# Mutating a minibinder against a Bifidobacterium IrrE-like protein

The target is an IrrE N-terminal-like domain-containing protein from Bifidobacterium.

Target sequence: MNELLMEASRWARVAEHQLPSGYEGFYAPGLDLIVLDSRLTDVQRRCVLAHEISHARHRDSGCRCDRWAERRADIEAAAMLISPLEFAYAEAVYEGNTLGMARELNVLPWAIEAFRERLHDDPSLVVQ

Starting binder sequence: MFSFEEKVEVYESAFFSRGDLDKESWKKIKKNAKNEEELRALIGEENPELAEVLLELYRVIFS

Predicted structure:
């Protein structure tokens, strides 16, 4: 978590507020501000923050309709959260079971799927 | 200490993170709202639930 906050501080201020139902976090480019829901679990906070850091690095609008920017944010978040060696270990132990791997690596299941997308995009990252 | 324009940036970023309002509708609403009360009213004409979300965002972030 501290390493993610250090990375975030390079690009934006981070604030926590009790957001409306259904909101986890967002990046406001005009203010260089990341806002996180104060009720997130530790695992959720790590994953949401990593996703918003990607938007901050690129100064994205964060629009959900921009599927390219959202896919990029998920993949970059997975790269911040999981090393190729950690992924290979978890995949071997849990036989590719996404939920087991997510629990082992202390991330949300979508981060495991995003890492798979990353490996698809760059097979050289596959650990033997 | 946030200007109206800065608050609108925050509302926009929050709404777009959820896909709650299309870009064309939002452009018209931003153009025609001079203050927070008008902004909430214009949003409420299209989506009353989103107008309540705006009020919640105001309360938790700016008040």
């Amino acid at each position: 978590m501290n390493e993610l906050l250090m990375e975030a501080s390079r690009w934006a201020r981070v604030a926590e507020h009790q957001l409306p139902s259904g909101y986890e976090g967002f990046y406001a480019p005009g203010l260089d501000l990341i806002v996180l829901d104060s009720r997130l679990t530790d695992v959720q906070r790590r994953c949401v923050l990593a996703h918003e850091i990607s938007h901050a690095r690129h100064r994205d609008s964060g629009c959900r309709c921009d599927r390219w920017a959202e896919r990029r944010a998920d993949i970059e978040a997975a790269a911040m959260l999981i090393s190729p060696l950690e992924f290979a270990y978890a995949e071997a132990v849990y036989e590719g079971n996404t939920l087991g791997m997510a629990r082992e690596l202390n991330v949300l299941p979508w981060a495991i799927e995003a890492f798979r997308e990353r490996l698809h995009d760059d097979p050289s990252l596959v650990v033997q | 200490m946030f200007s109206f324009e800065e608050k609108v940036e925050v509302y926009e970023s929050a709404f777009f993170s959820r896909g709650d309002l299309d870009k064309e509708s939002w452009k018209k609403i931003k153009k025609n709202a001079k203050n927070e009360e008008e902004l909430r009213a214009l949003i409420g004409e299209e989506n009353p639930e989103l107008a309540e979300v705006l009020l919640e965002l105001y309360r938790v972030i700016f008040s």

All structures and outcomes here are computed predictions, and none has been measured in an experiment.

## Helix 1 and the target's aromatic residues

Is S13I, in the binder's first helix, worth keeping? No, predicted binding declines sharply. Binder S13 lies against target F26 and A28 and hydrogen-bonds to the backbone of target Y27. The mutant cannot be placed on the target with confidence, so its contacts are unknown, but a branched isoleucine is plausibly too bulky this close to the target's strand.

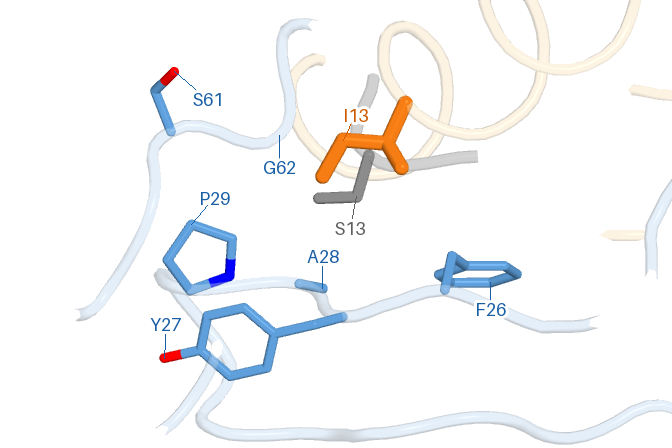
S13I near target F26, Y27 and A28, with the old side chain gray, the new one orange and the target's residues blue. Dashes in these pictures mark polar contacts in a single prediction; the discussion ignores those that don't recur across predictions.

Does F15Y, also in helix 1, reduce affinity? Yes, predicted affinity drops steeply. Binder F15 only grazes target Y23, yet adding a hydroxyl leaves no reliable bound arrangement. So light a contact does not explain the loss.

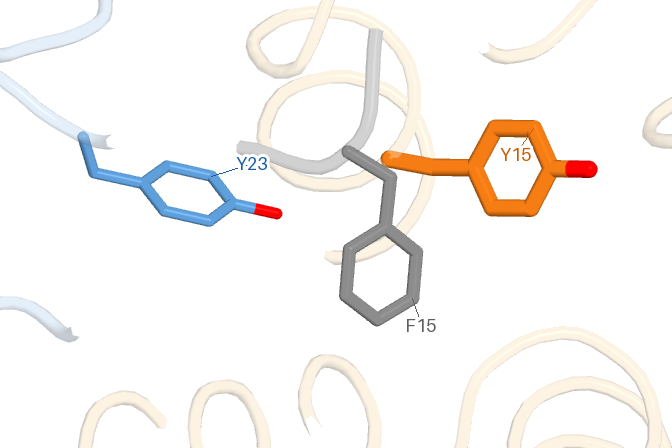
F15Y beside target Y23.

Would swapping the running best for the helix 1 mutant V10A improve binding? No, it is a predicted setback. Binder V10 rests on target F26, whereas alanine only brushes target F26, A28 and L31. Binder S13 also loses F26, while binder I61 shifts from target H17 to F26 and binder F62 meets target L31. Valine probably fills a hydrophobic space that these adjustments cannot make up for.

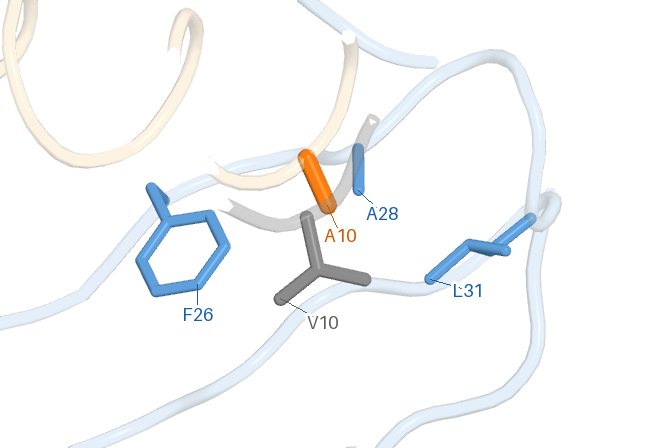
V10A with target F26, A28 and L31.

## Helix 4 and the target's H17 to Y23 stretch

Does V53W, in helix 4, compromise binding relative to the running best? Yes, the predicted damage is severe. Binder V53 nestles against target P20 and Y23, and with tryptophan no dependable complex emerges. The large indole presumably overfills a space that suits valine.

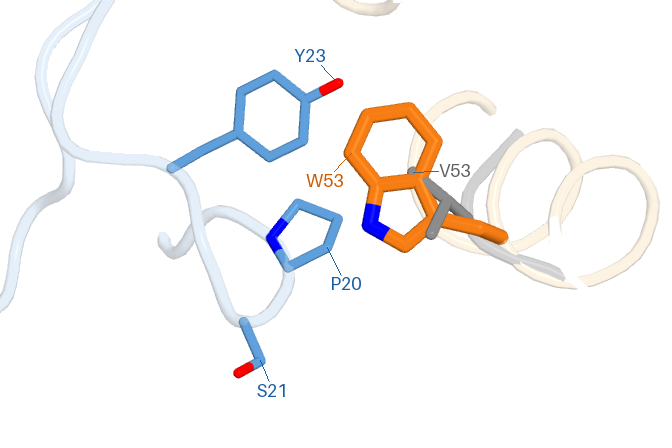
V53W with target P20, S21 and Y23.

Does V60I, near the end of helix 4, give a stronger binder, a weaker one or no change? A weaker one is predicted. Binder V60 touches target Q18, and its backbone hydrogen-bonds to target H17. Isoleucine gives up both interactions and leans on H17, which binder I61 no longer contacts. The extra bulk seems to trade a useful hydrogen bond for less useful packing.

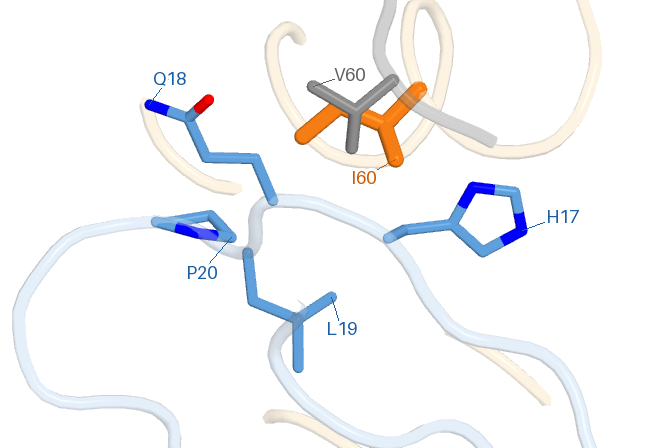
V60I with target H17, Q18, L19 and P20.

## Helix 1 against the target's F26 strand

If S13A were adopted in helix 1, would it be worth keeping? Yes, predicted binding improves, and this mutant replaces the starting design as the running best. Alanine retains serine's contacts with target F26 and A28 but gives up the hydrogen bond to the target's Y27 backbone. A methyl group probably suits these nonpolar neighbors better, since a buried hydroxyl's hydrogen bond does not always repay the cost of shedding water.

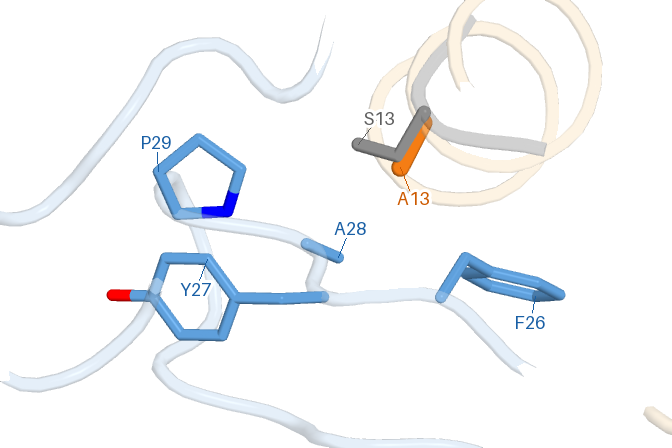
S13A with target F26, Y27, A28 and P29.

Does A13M, at the same position, reduce affinity? Yes, modelled affinity decreases. Where alanine meets target F26 and A28, methionine lies across target Y27, A28 and P29. Binder E9 and V10 pick up target P29 and L31, respectively, but binder F16 loses its backbone hydrogen bond with target R64, and binder V60 leaves target Q18. The long side chain appears to unseat the binder, which fits a preference for small residues here.

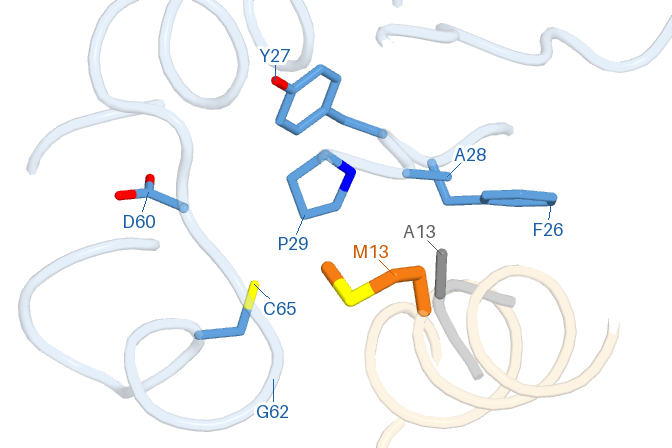
A13M with target residues including F26, Y27, A28 and P29.

## Around target P20, L31 and Y23

Would replacing the running best with the helix 4 mutant E56L improve binding? No, the prediction is a step backward. Glutamate and leucine both sit against target P20, so the contacts do not explain the difference. The position may be partly exposed to water, which would favor a polar tip.

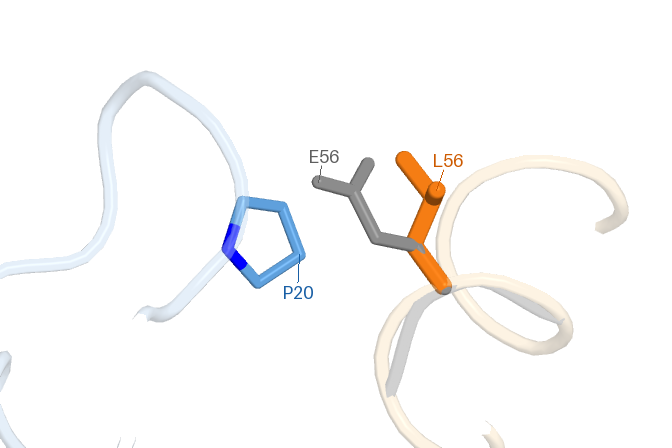
E56L beside target P20.

Does F2L, in the binder's N-terminal loop, compromise binding? No, it is predicted to match the running best, which keeps F2. Phenylalanine presses against target L31, while leucine scarcely reaches it. That packing apparently contributes little.

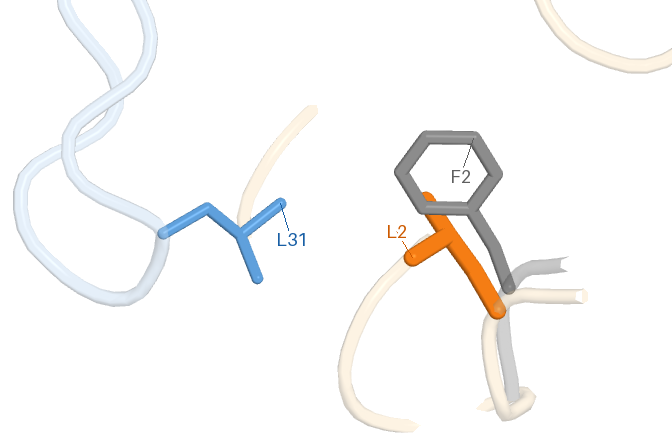
F2L beside target L31.

Is the helix 1 mutant F15L stronger, weaker or unchanged as a binder? Predicted binding is essentially unchanged, and F15 stays. Leucine skims target Y23 just as phenylalanine does. A ring therefore seems unnecessary, and tyrosine's earlier penalty may stem from its hydroxyl at a position that prefers nonpolar residues.

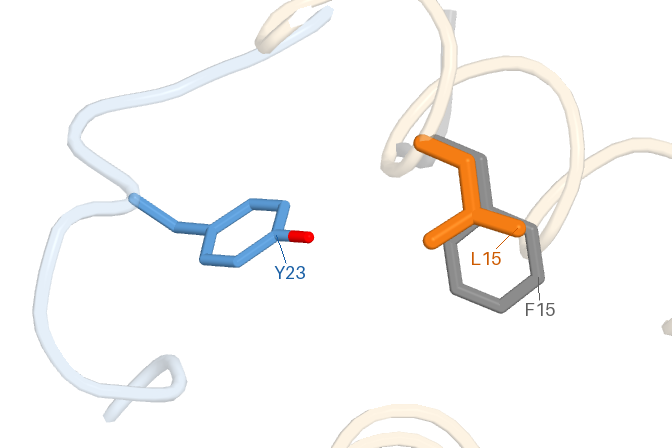
F15L beside target Y23.

Is E56K, in helix 4, worth adopting? Not especially; computed binding barely changes, so E56 remains. Lysine keeps the contact with target P20 despite the reversed charge. Together with the leucine result, this suggests that a long side chain with a polar end matters more than the sign of its charge.

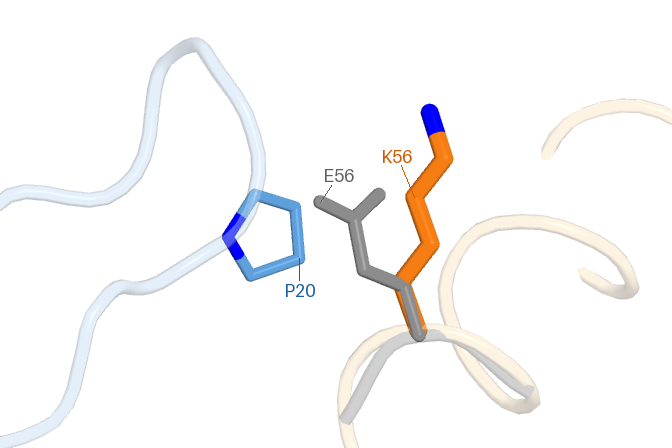
E56K beside target P20.

## Helices 4 and 1 along the target's H17 to F26 stretch

Does V53W reduce affinity when the binder also carries S13A? Yes, expected affinity again falls steeply. Valine's fit against target P20 and Y23 gives way to a complex too uncertain to interpret. The change in helix 1 apparently makes no room for tryptophan on helix 4.

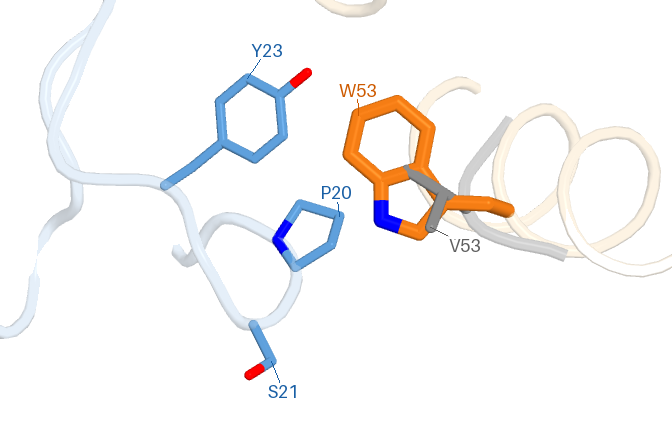
V53W near target P20, S21 and Y23.

Would swapping the running best for the helix 4 mutant V60G improve binding? Yes, an improvement is predicted, and V60G joins S13A in the running best. Glycine loses valine's contact with target Q18 but preserves the backbone hydrogen bond to target H17, and neighboring binder I61 now reaches target L19. Removing the side chain may let the helix end settle closer, whereas the larger isoleucine seems to obstruct it.

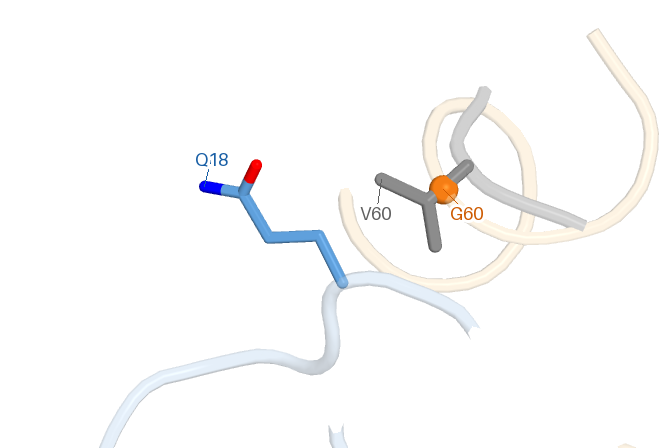
V60G beside target Q18.

Does A14F, in helix 1, compromise binding relative to the running best? Yes, modelled binding suffers badly. Phenylalanine keeps alanine's contacts with target Y23 and F26 and adds target P20. However, binder F16 comes away from target C63, and binder R18 loses both its packing and its hydrogen bond with target G22, bonding to Y23 instead. The ring probably acts as a wedge, gaining contact at its neighbors' expense.

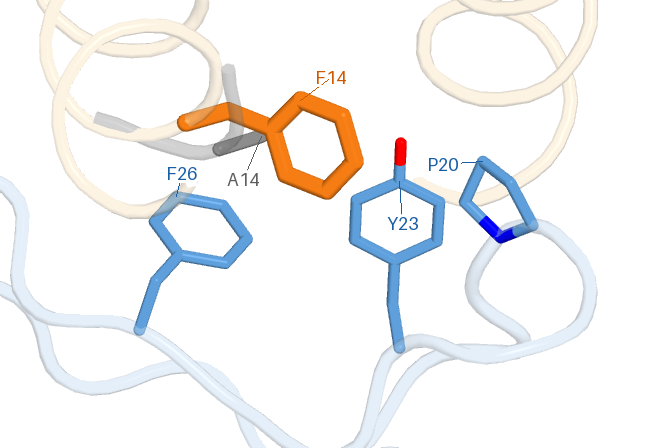
A14F with target P20, Y23 and F26.

## Helix 3 and the binder's N-terminal region

Does G44K, in helix 3, make binding stronger, weaker or no different? No real difference is predicted, and G44 is retained. Neither residue makes lasting contact with the target, which likely explains why the added size and charge are tolerated.

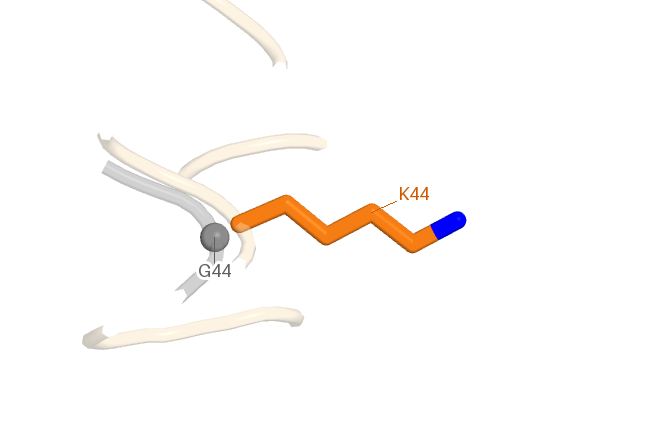
G44K, with no target residue near enough to draw.

Would S3T, in the N-terminal loop, be worth keeping? Not particularly; predicted binding hardly moves, and the mutation is left behind. Neither serine nor threonine consistently touches the target, so the extra methyl group seems to have nothing there to engage.

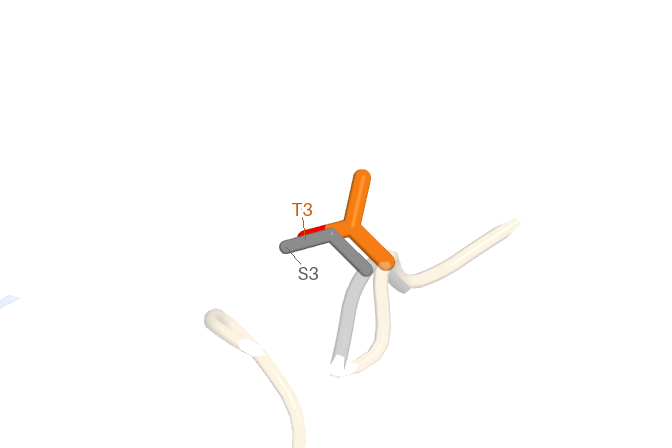
S3T, with no target residue close enough to show.

Does E45K, in helix 3, reduce affinity? No, computed affinity holds steady, and the running best keeps E45. The position has no stable target partner with either residue, so the charge reversal is probably too remote to matter.

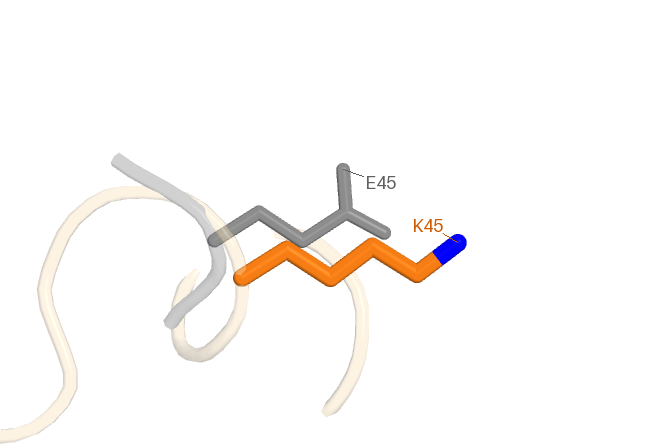
E45K, with no target residue within drawing range.

Would exchanging the running best for the helix 1 mutant V10I improve binding? No, it is predicted to be a lateral change, so V10 stays. Isoleucine keeps valine's contact with target F26 and extends to target L31 and L33. Given the loss with alanine, the position seems to need about valine's bulk, with no evident reward for the additional reach.

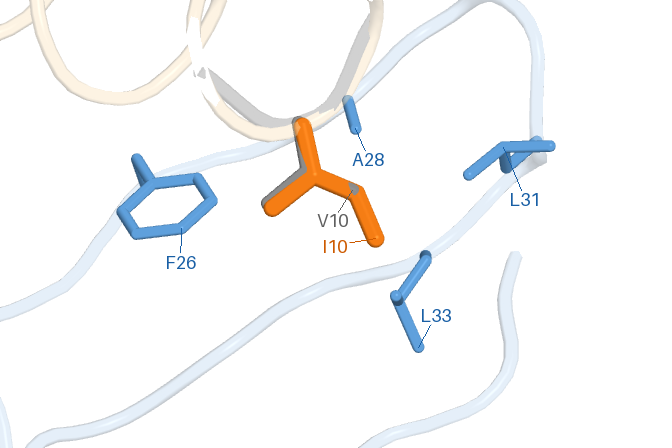
V10I with target F26, A28, L31 and L33.

## The whole interface

The best design overall carries S13A and V60G. It is predicted to bind far better than the starting design, with a confidently modelled interface.

Final binder sequence: MFSFEEKVEVYEAAFFSRGDLDKESWKKIKKNAKNEEELRALIGEENPELAEVLLELYRGIFS

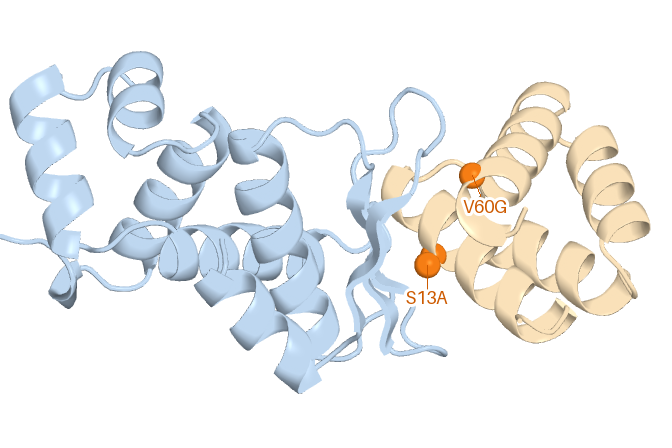
The final complex, with the target pale blue, the binder pale orange and the changes S13A and V60G as orange spheres.

The predictions favor a binder that brings helix 1 close to target Y23, F26 and A28. Alanine is preferred at binder positions 13 and 14, and a medium hydrophobic residue, valine or isoleucine, at position 10. On helix 4, they favor valine at 53 against target P20 and Y23, glutamate or lysine over leucine at 56, and glycine at 60, where the backbone bonds to target H17 while binder I61 rests on target H17 and L19.

The modelled interface also includes binder F16 against target C63 and R64, binder R18 and D20 at target G22 and Y23, and binder L57 on target P20. These positions are not mutated, so their preferences remain untested. The substitutions tried at binder positions 2, 3, 44 and 45 make little predicted difference.

The predictions argue against added bulk at binder positions 13, 14, 53 and 60, against alanine at 10, and against tyrosine at 15. Both predicted gains come from making a side chain smaller, which suggests that a close fit matters more on this surface than extra contacts do.